Biochemist: We have a nanobody against the copper chaperone PCu(A)C from Betaproteobacteria, numbered sequentially along each chain.

Target: MNLGSVACALLLGAAASAWAGSGDVLANNPWLRESVPGQDTASLQMNLTSIRPARLVAVSSPLSAAVKIQRLYPERGKVKAREVDSLRLPKRYTVVFGDKDFALMLVGLKKQLNAGDRVPVSLTVEFSDKRTLKLDIEAEVKPLDLSYKHYRGREVQDHR

Starting nanobody: QVQLVESGGGLVQAGGSLRLSCAASGFTSLINFDAWYRQAPGKEREWVAAISSDSSTMKYADSVKGRFTISRDNAKNTVYLQMNSLKPEDTAVYYCYVNLLGAYWGQGTQVTVSA

Predicted structure:
Amino acid sequence: MNLGSVACALLLGAAASAWAGSGDVLANNPWLRESVPGQDTASLQMNLTSIRPARLVAVSSPLSAAVKIQRLYPERGKVKAREVDSLRLPKRYTVVFGDKDFALMLVGLKKQLNAGDRVPVSLTVEFSDKRTLKLDIEAEVKPLDLSYKHYRGREVQDHR
Amino acid sequence: QVQLVESGGGLVQAGGSLRLSCAASGFTSLINFDAWYRQAPGKEREWVAAISSDSSTMKYADSVKGRFTISRDNAKNTVYLQMNSLKPEDTAVYYCYVNLLGAYWGQGTQVTVSA
Repeated sequence: MNLGSVACALLLGAAASAWAGSGDVLANNPWLRESVPGQDTASLQMNLTSIRPARLVAVSSPLSAAVKIQRLYPERGKVKAREVDSLRLPKRYTVVFGDKDFALMLVGLKKQLNAGDRVPVSLTVEFSDKRTLKLDIEAEVKPLDLSYKHYRGREVQDHR
Repeated sequence: QVQLVESGGGLVQAGGSLRLSCAASGFTSLINFDAWYRQAPGKEREWVAAISSDSSTMKYADSVKGRFTISRDNAKNTVYLQMNSLKPEDTAVYYCYVNLLGAYWGQGTQVTVSA
């Protein structure tokens, strides 16, 4: 029985460096729907996971006046929202924004969101030891899902 | 689940008026933004009008400015499109659109304007 295979784990000191570059928080698949003229709000879709107990304490974007953190809840057969100052990120639990429980709402949009745009978003996460981490991400603006037989995309502008 | 129901379409002579309604069910009190789109036979769907959640901002396509008025009644979760001075080129299926947590579309209501 040869314990020499333990030496392969030590040769993965590079595996330890794979950890060092990642940080404790993953923001996955951030995206927004394209907006219509005059639309002043947008819901940021995103999955957020912290490997340690933490709180999301701020969200901002240069394309909006503010980003509201909201808890969603049912009341009398309807969905209601409550704005919160921060939101718990349980250890290794993925929080889904734009789902039945939570929303990130950009309010006071400064310009129309066009499909293919990249929207800068900054997240601030506070850990239990009061250390903070700022994540700068980009949300992809996706086309509206209008209907299968009616959607044409950008080719319309070229056929005037 | 969110459901949008349009009504108020029909056949009308040029110069006439129609009022479309879009009633939403399945949630209230969320910040939302409402719009009307239309699609004529053989054409791309086009945006017509939009209204912000607090009714402070209303926007119109150039082709309908001065003739159409968008409004909302948040107590009834209903958005309206008042269409005046209708023209044959306004003939289309009109769709209600709500952008909230998701994108939601009505099934459409036919508007036909005869000469």

How does it sit?

Structural biologist: Every structure and binding change here comes from computation, not measurement. The nanobody's CDR1 lies against the target's Lys78, Val79 and Ala81. Binder residues Phe33, Tyr37, Trp47 and Lys59 gather around the target loop from Val36 to Gln39, while CDR3 reaches Val36, Gln39, Leu72 and Leu144. This design is our first template, the one to beat.

Biochemist: In CDR3, Asn99 hydrogen-bonds to the target's Gln39. Does the mutation N99Y give better affinity than the template has?

Structural biologist: No, predicted affinity is about equal. Tyr99 rests against the target's Arg33, Ala42 and Ser43 and bonds to the Ser43 backbone, perhaps just offsetting the lost bond. The template stays.

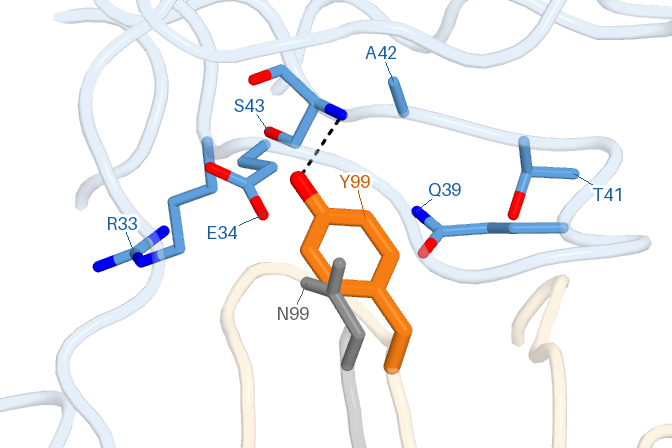
N99Y near target Arg33, Gln39 and Ser43, with the old side chain gray, the new one orange and target residues blue. Throughout, dashed lines are the polar contacts of just the one model drawn; some don't hold up in repeat predictions, and the text doesn't count them.

Biochemist: Ser29 in CDR1 grazes the target's Val79 and Lys80. Does S29E make the binder stick better?

Structural biologist: No, modelled binding stays roughly where it was. Glu29 leans on Lys80 without a salt bridge, and binder Thr28 loses target Lys78, so this looks like an even trade.

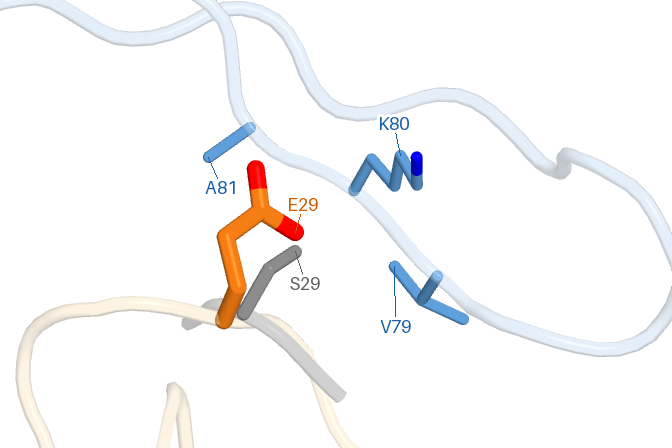
S29E beside target Val79, Lys80 and Ala81.

Biochemist: Also in CDR1, Phe27 touches target Val79, and Leu30 touches Val79 and Ala81. True or false: F27L with L30K weakens binding.

Structural biologist: True, it is predicted to weaken, and no reliable placement emerges. A smaller side chain and a charged one may cover that greasy patch poorly, though I can't separate their effects.

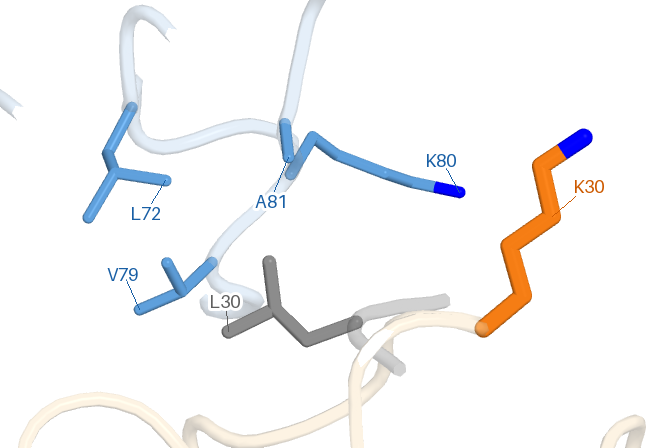
L30K near target Leu72, Val79 and Ala81.

Biochemist: Thr57 in CDR2 has no steady contact, while Tyr97 in CDR3 meets target Val36 and Leu144. Would T57W with Y97I count as affinity maturation?

Structural biologist: No, computed affinity erodes, and the pose is uncertain. Isoleucine may not span those residues as the ring does, but the tryptophan could also be responsible.

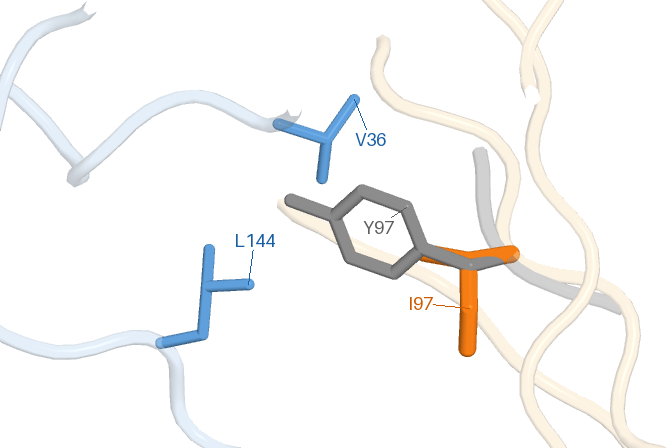
Y97I laid onto the earlier pose, with target Val36 and Leu144.

Biochemist: Gly26 in CDR1 brushes target Gly77 to Val79, and Leu101 in CDR3 rests on Leu72. Do G26T and L101M give better affinity?

Structural biologist: No, predicted affinity is poorer, with no dependable pose. Threonine could restrict the backbone, or flexible methionine could fit less snugly.

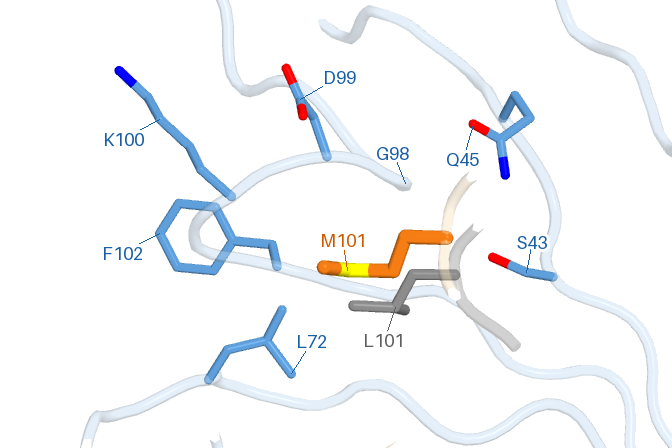
L101M near target Ser43, Gln45 and Leu72.

Biochemist: Phe33 in CDR1 covers target Val36, Gly38 and Gln39, and Gly102 in CDR3 skims Arg33. Does F33L with G102L help it stick?

Structural biologist: No, modelled binding hardly moves, although the pose shifts. Leu33 keeps Val36 and Gln39 but loses Gly38, and Leu102 only grazes Arg33, Gln45 and Gly98. We keep the template.

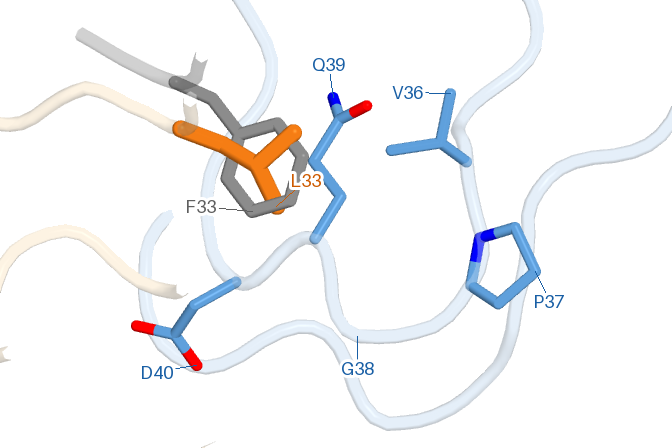
F33L against the target loop from Val36 to Asp40.

Biochemist: True or false: F33E, replacing that same ring over Val36, Gly38 and Gln39, makes a weaker binder.

Structural biologist: True, by prediction, and the binder has no settled position. A carboxylate is probably costly to bury against Val36, with the target's acidic Asp40 nearby.

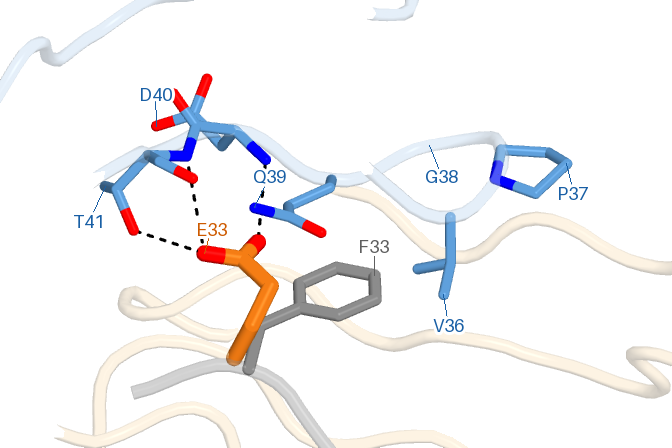
F33E beside target Val36, Gln39 and Asp40.

Biochemist: Back to Tyr97, which touches target Val36 and Leu144. Would Y97N alone mature affinity?

Structural biologist: No, predicted affinity erodes sharply, and no trustworthy pose remains. Small, polar asparagine presumably leaves those hydrophobic residues uncovered. Together with the isoleucine design, that suggests a large ring belongs here.

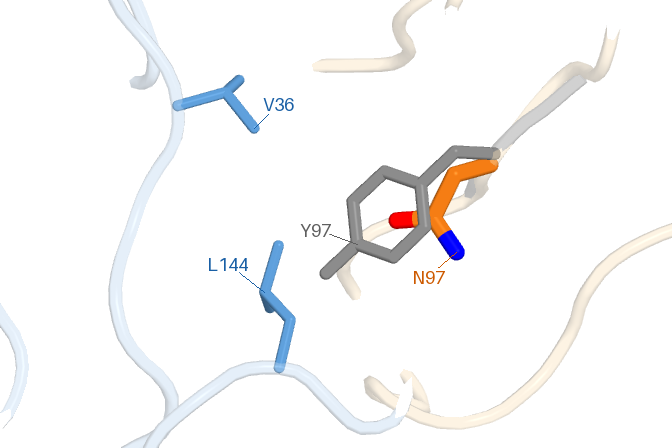
Y97N laid onto the earlier pose, with target Val36 and Leu144.

Biochemist: Asn32 in CDR1 has no steady partner, and Gly102 only skims target Arg33. Do N32Y and G102R give better affinity?

Structural biologist: Yes, predicted affinity is better, and this becomes the template. Arg102 forms a salt bridge with target Asp99 and touches Asp158, while Tyr32 grazes Thr41. The pose shifts, bringing binder Ser52 and Ser53 onto target Asp40. Charge pairing plausibly helps, but neither mutation can take sole credit.

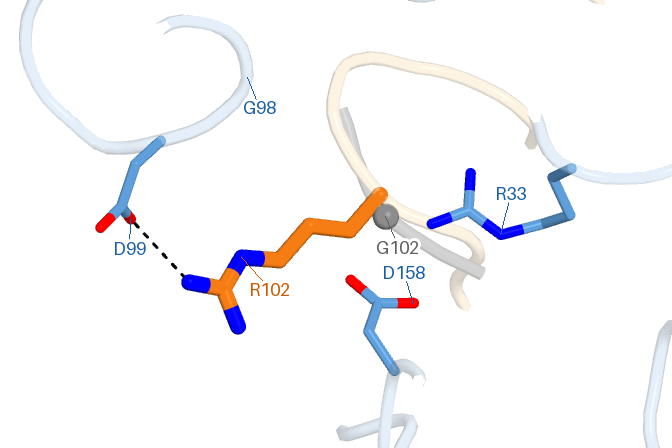
G102R among target Arg33, Asp99 and Asp158.

Biochemist: In this template's CDR2, Ser52 touches target Asp40, and Asp54 sits near that same negative charge. Does S52I with D54R improve binding?

Structural biologist: No, modelled binding is much worse, without a credible pose. Arginine looks complementary to Asp40, but it or the branched isoleucine may crowd the loop.

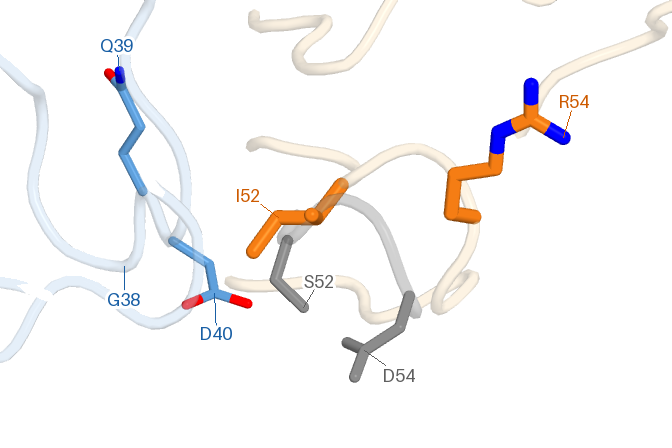
S52I and D54R near target Gly38, Gln39 and Asp40.

Biochemist: Ser29 now brushes target Lys80 and Ala81, and Leu30 lies on Val79 and Ala81. True or false: S29R with L30A weakens binding.

Structural biologist: True, the predicted loss is large. Neither new residue holds a contact, and binder Phe27 and Thr28 let go of Val79 and Lys78, although Arg102 gains a salt bridge to target Glu155. Losing leucine's bulk or putting arginine near Lys80 could release CDR1.

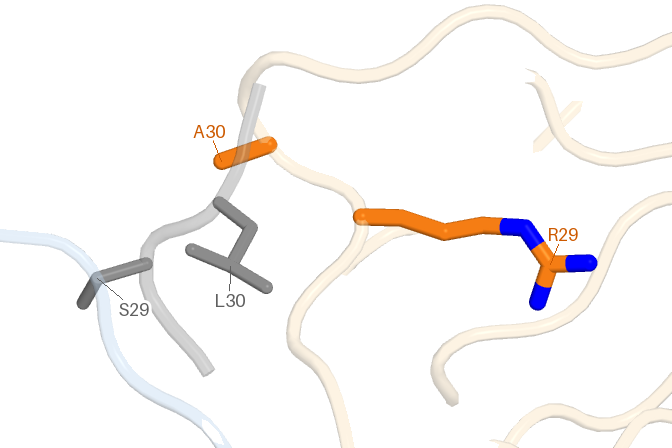
L30A and S29R with the old binder laid onto the new pose, and no target residue close enough to draw.

Biochemist: With Phe33 over Val36, Gly38 and Gln39, and Asp54 near target Asp40, would F33R plus D54T mature affinity?

Structural biologist: No, computed affinity falls steeply, and the placement is unreliable. As with glutamate, a charge at position 33 may suit that surface badly, though threonine's share is unknown.

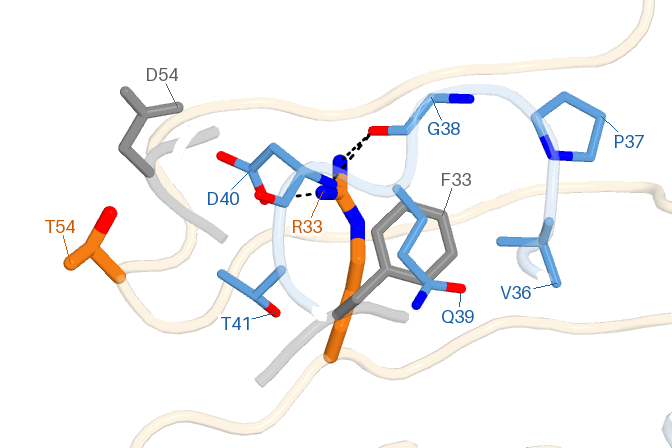
F33R and D54T by the target stretch from Val36 to Thr41.

Biochemist: Ser53 in CDR2 hydrogen-bonds to target Asp40 through both backbone and side chain. Does S53R give better affinity?

Structural biologist: No, poorer affinity is predicted. Arg53 finds no steady partner, and binder Ser52 loses Asp40 too. An opposite charge apparently cannot replace serine's short-range bonds.

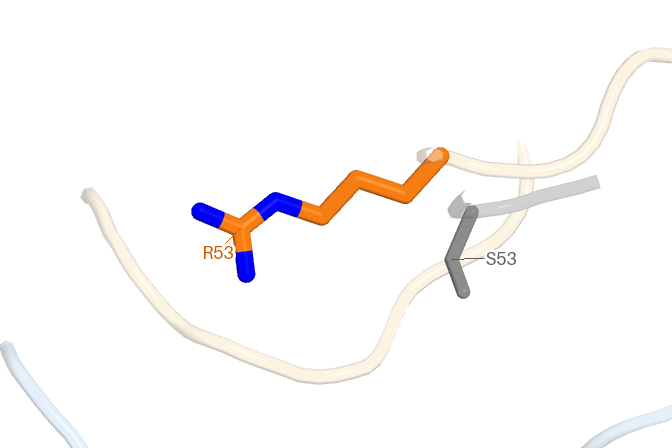
S53R with the old binder laid onto the new pose, and no target residue within drawing range.

Biochemist: And S53G, removing the side chain that bonds to Asp40? Does that stick better?

Structural biologist: No, modelled binding worsens. Gly53 makes no lasting contact, and Ser52 again leaves Asp40. Since larger and smaller replacements both lose ground, the serine hydroxyl probably holds this loop in place.

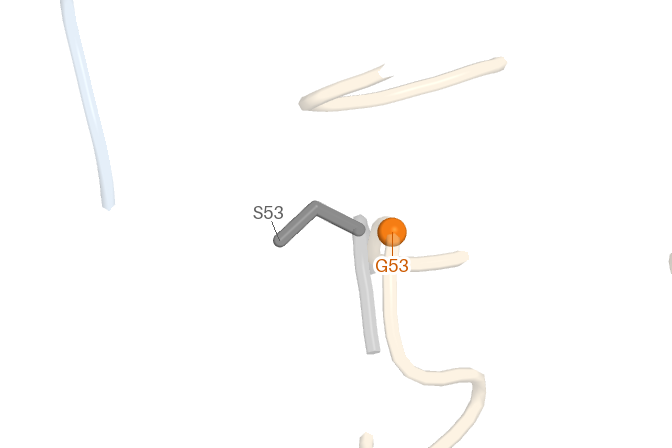
S53G with the old binder laid onto the new pose, and no target residue near enough to show.

Biochemist: True or false: F33L by itself, at the ring covering Val36, Gly38 and Gln39, weakens this template.

Structural biologist: True, it is predicted to be weaker. Leu33 keeps those contacts, but the pose shifts, Phe27 leaves target Val79, and CDR2 loses contacts with Asp40. Leucine was tolerated alongside G102L in the earlier template, so the ring may matter more for supporting this arrangement.

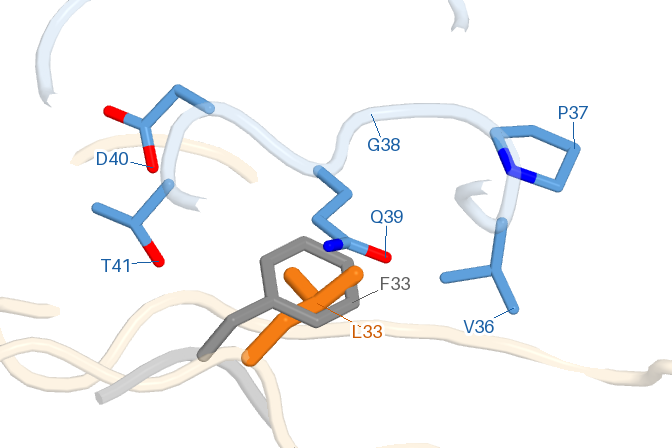
F33L against target Val36, Gly38 and Gln39.

Biochemist: Gly26 now shares a backbone hydrogen bond with target Val79, and Ala50 in CDR2 lightly touches Val36 and Pro37. Would G26Q with A50W be affinity-maturing?

Structural biologist: No, predicted affinity drops heavily, with no convincing pose. Tryptophan may not fit, or glutamine may disturb the backbone pairing.

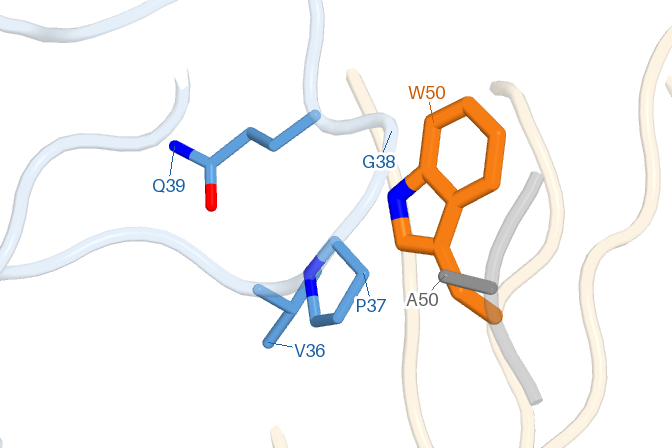
A50W beside target Val36, Pro37 and Gly38.

Biochemist: Asn99 in this template only grazes target Arg33 and Gln39. Does N99D give better affinity?

Structural biologist: Yes, far better predicted affinity, so we carry it forward. The binder's Asp99 forms a salt bridge with Arg33, and both touches and hydrogen-bonds to Gln39. It keeps asparagine's size while adding a complementary charge, which probably explains a gain that neutral tyrosine didn't bring earlier.

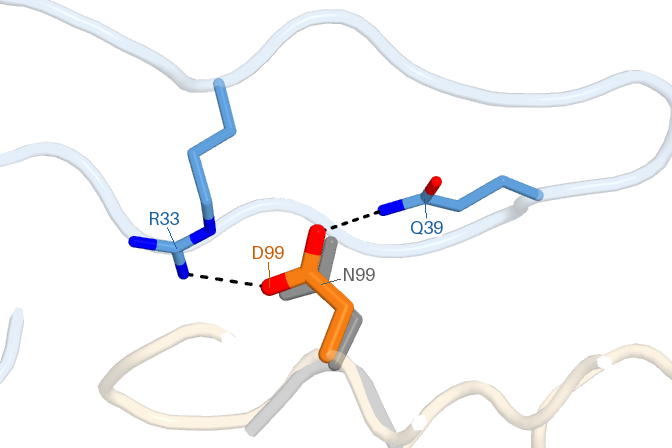
N99D with target Arg33 and Gln39.

Biochemist: Which design comes out best overall?

Structural biologist: That one, carrying N32Y, N99D and G102R. It is predicted to bind far better than the start, with a confidently modelled interface.

Final nanobody: QVQLVESGGGLVQAGGSLRLSCAASGFTSLIYFDAWYRQAPGKEREWVAAISSDSSTMKYADSVKGRFTISRDNAKNTVYLQMNSLKPEDTAVYYCYVDLLRAYWGQGTQVTVSA

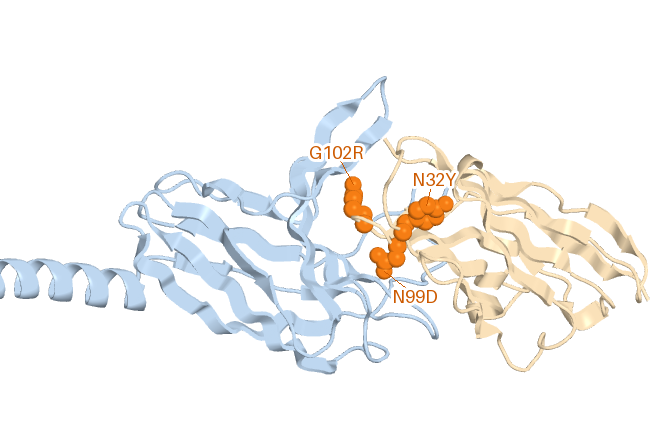
The whole final complex, with the target pale blue, the binder pale orange and side chains differing from the start as orange spheres.

Biochemist: So what does this target want from a binder?

Structural biologist: The predictions favor a short acidic side chain at binder position 99, facing target Arg33 and Gln39, and serines at 52 and 53 against Asp40. They favor aromatic Phe33 over the Val36 loop, beside framework Tyr37 and Trp47, and Tyr97 against Leu144. Hydrophobic Phe27 and Leu30 cover the Val79 strand, where Gly26 and Thr28 make backbone bonds, and Leu101 meets Leu72. Tyr32 and Arg102 help as a pair, but neither keeps a clear contact in the final model, so their role is uncertain.

They disfavor charge at position 33, a small polar residue at 97 and replacing Ser53. On evidence from paired mutations only, I would also avoid shrinking the hydrophobic CDR1 residues or adding bulk at 26, 50 and 52. A nearby opposite charge is not enough: it seems to pay only where the side chain also fits.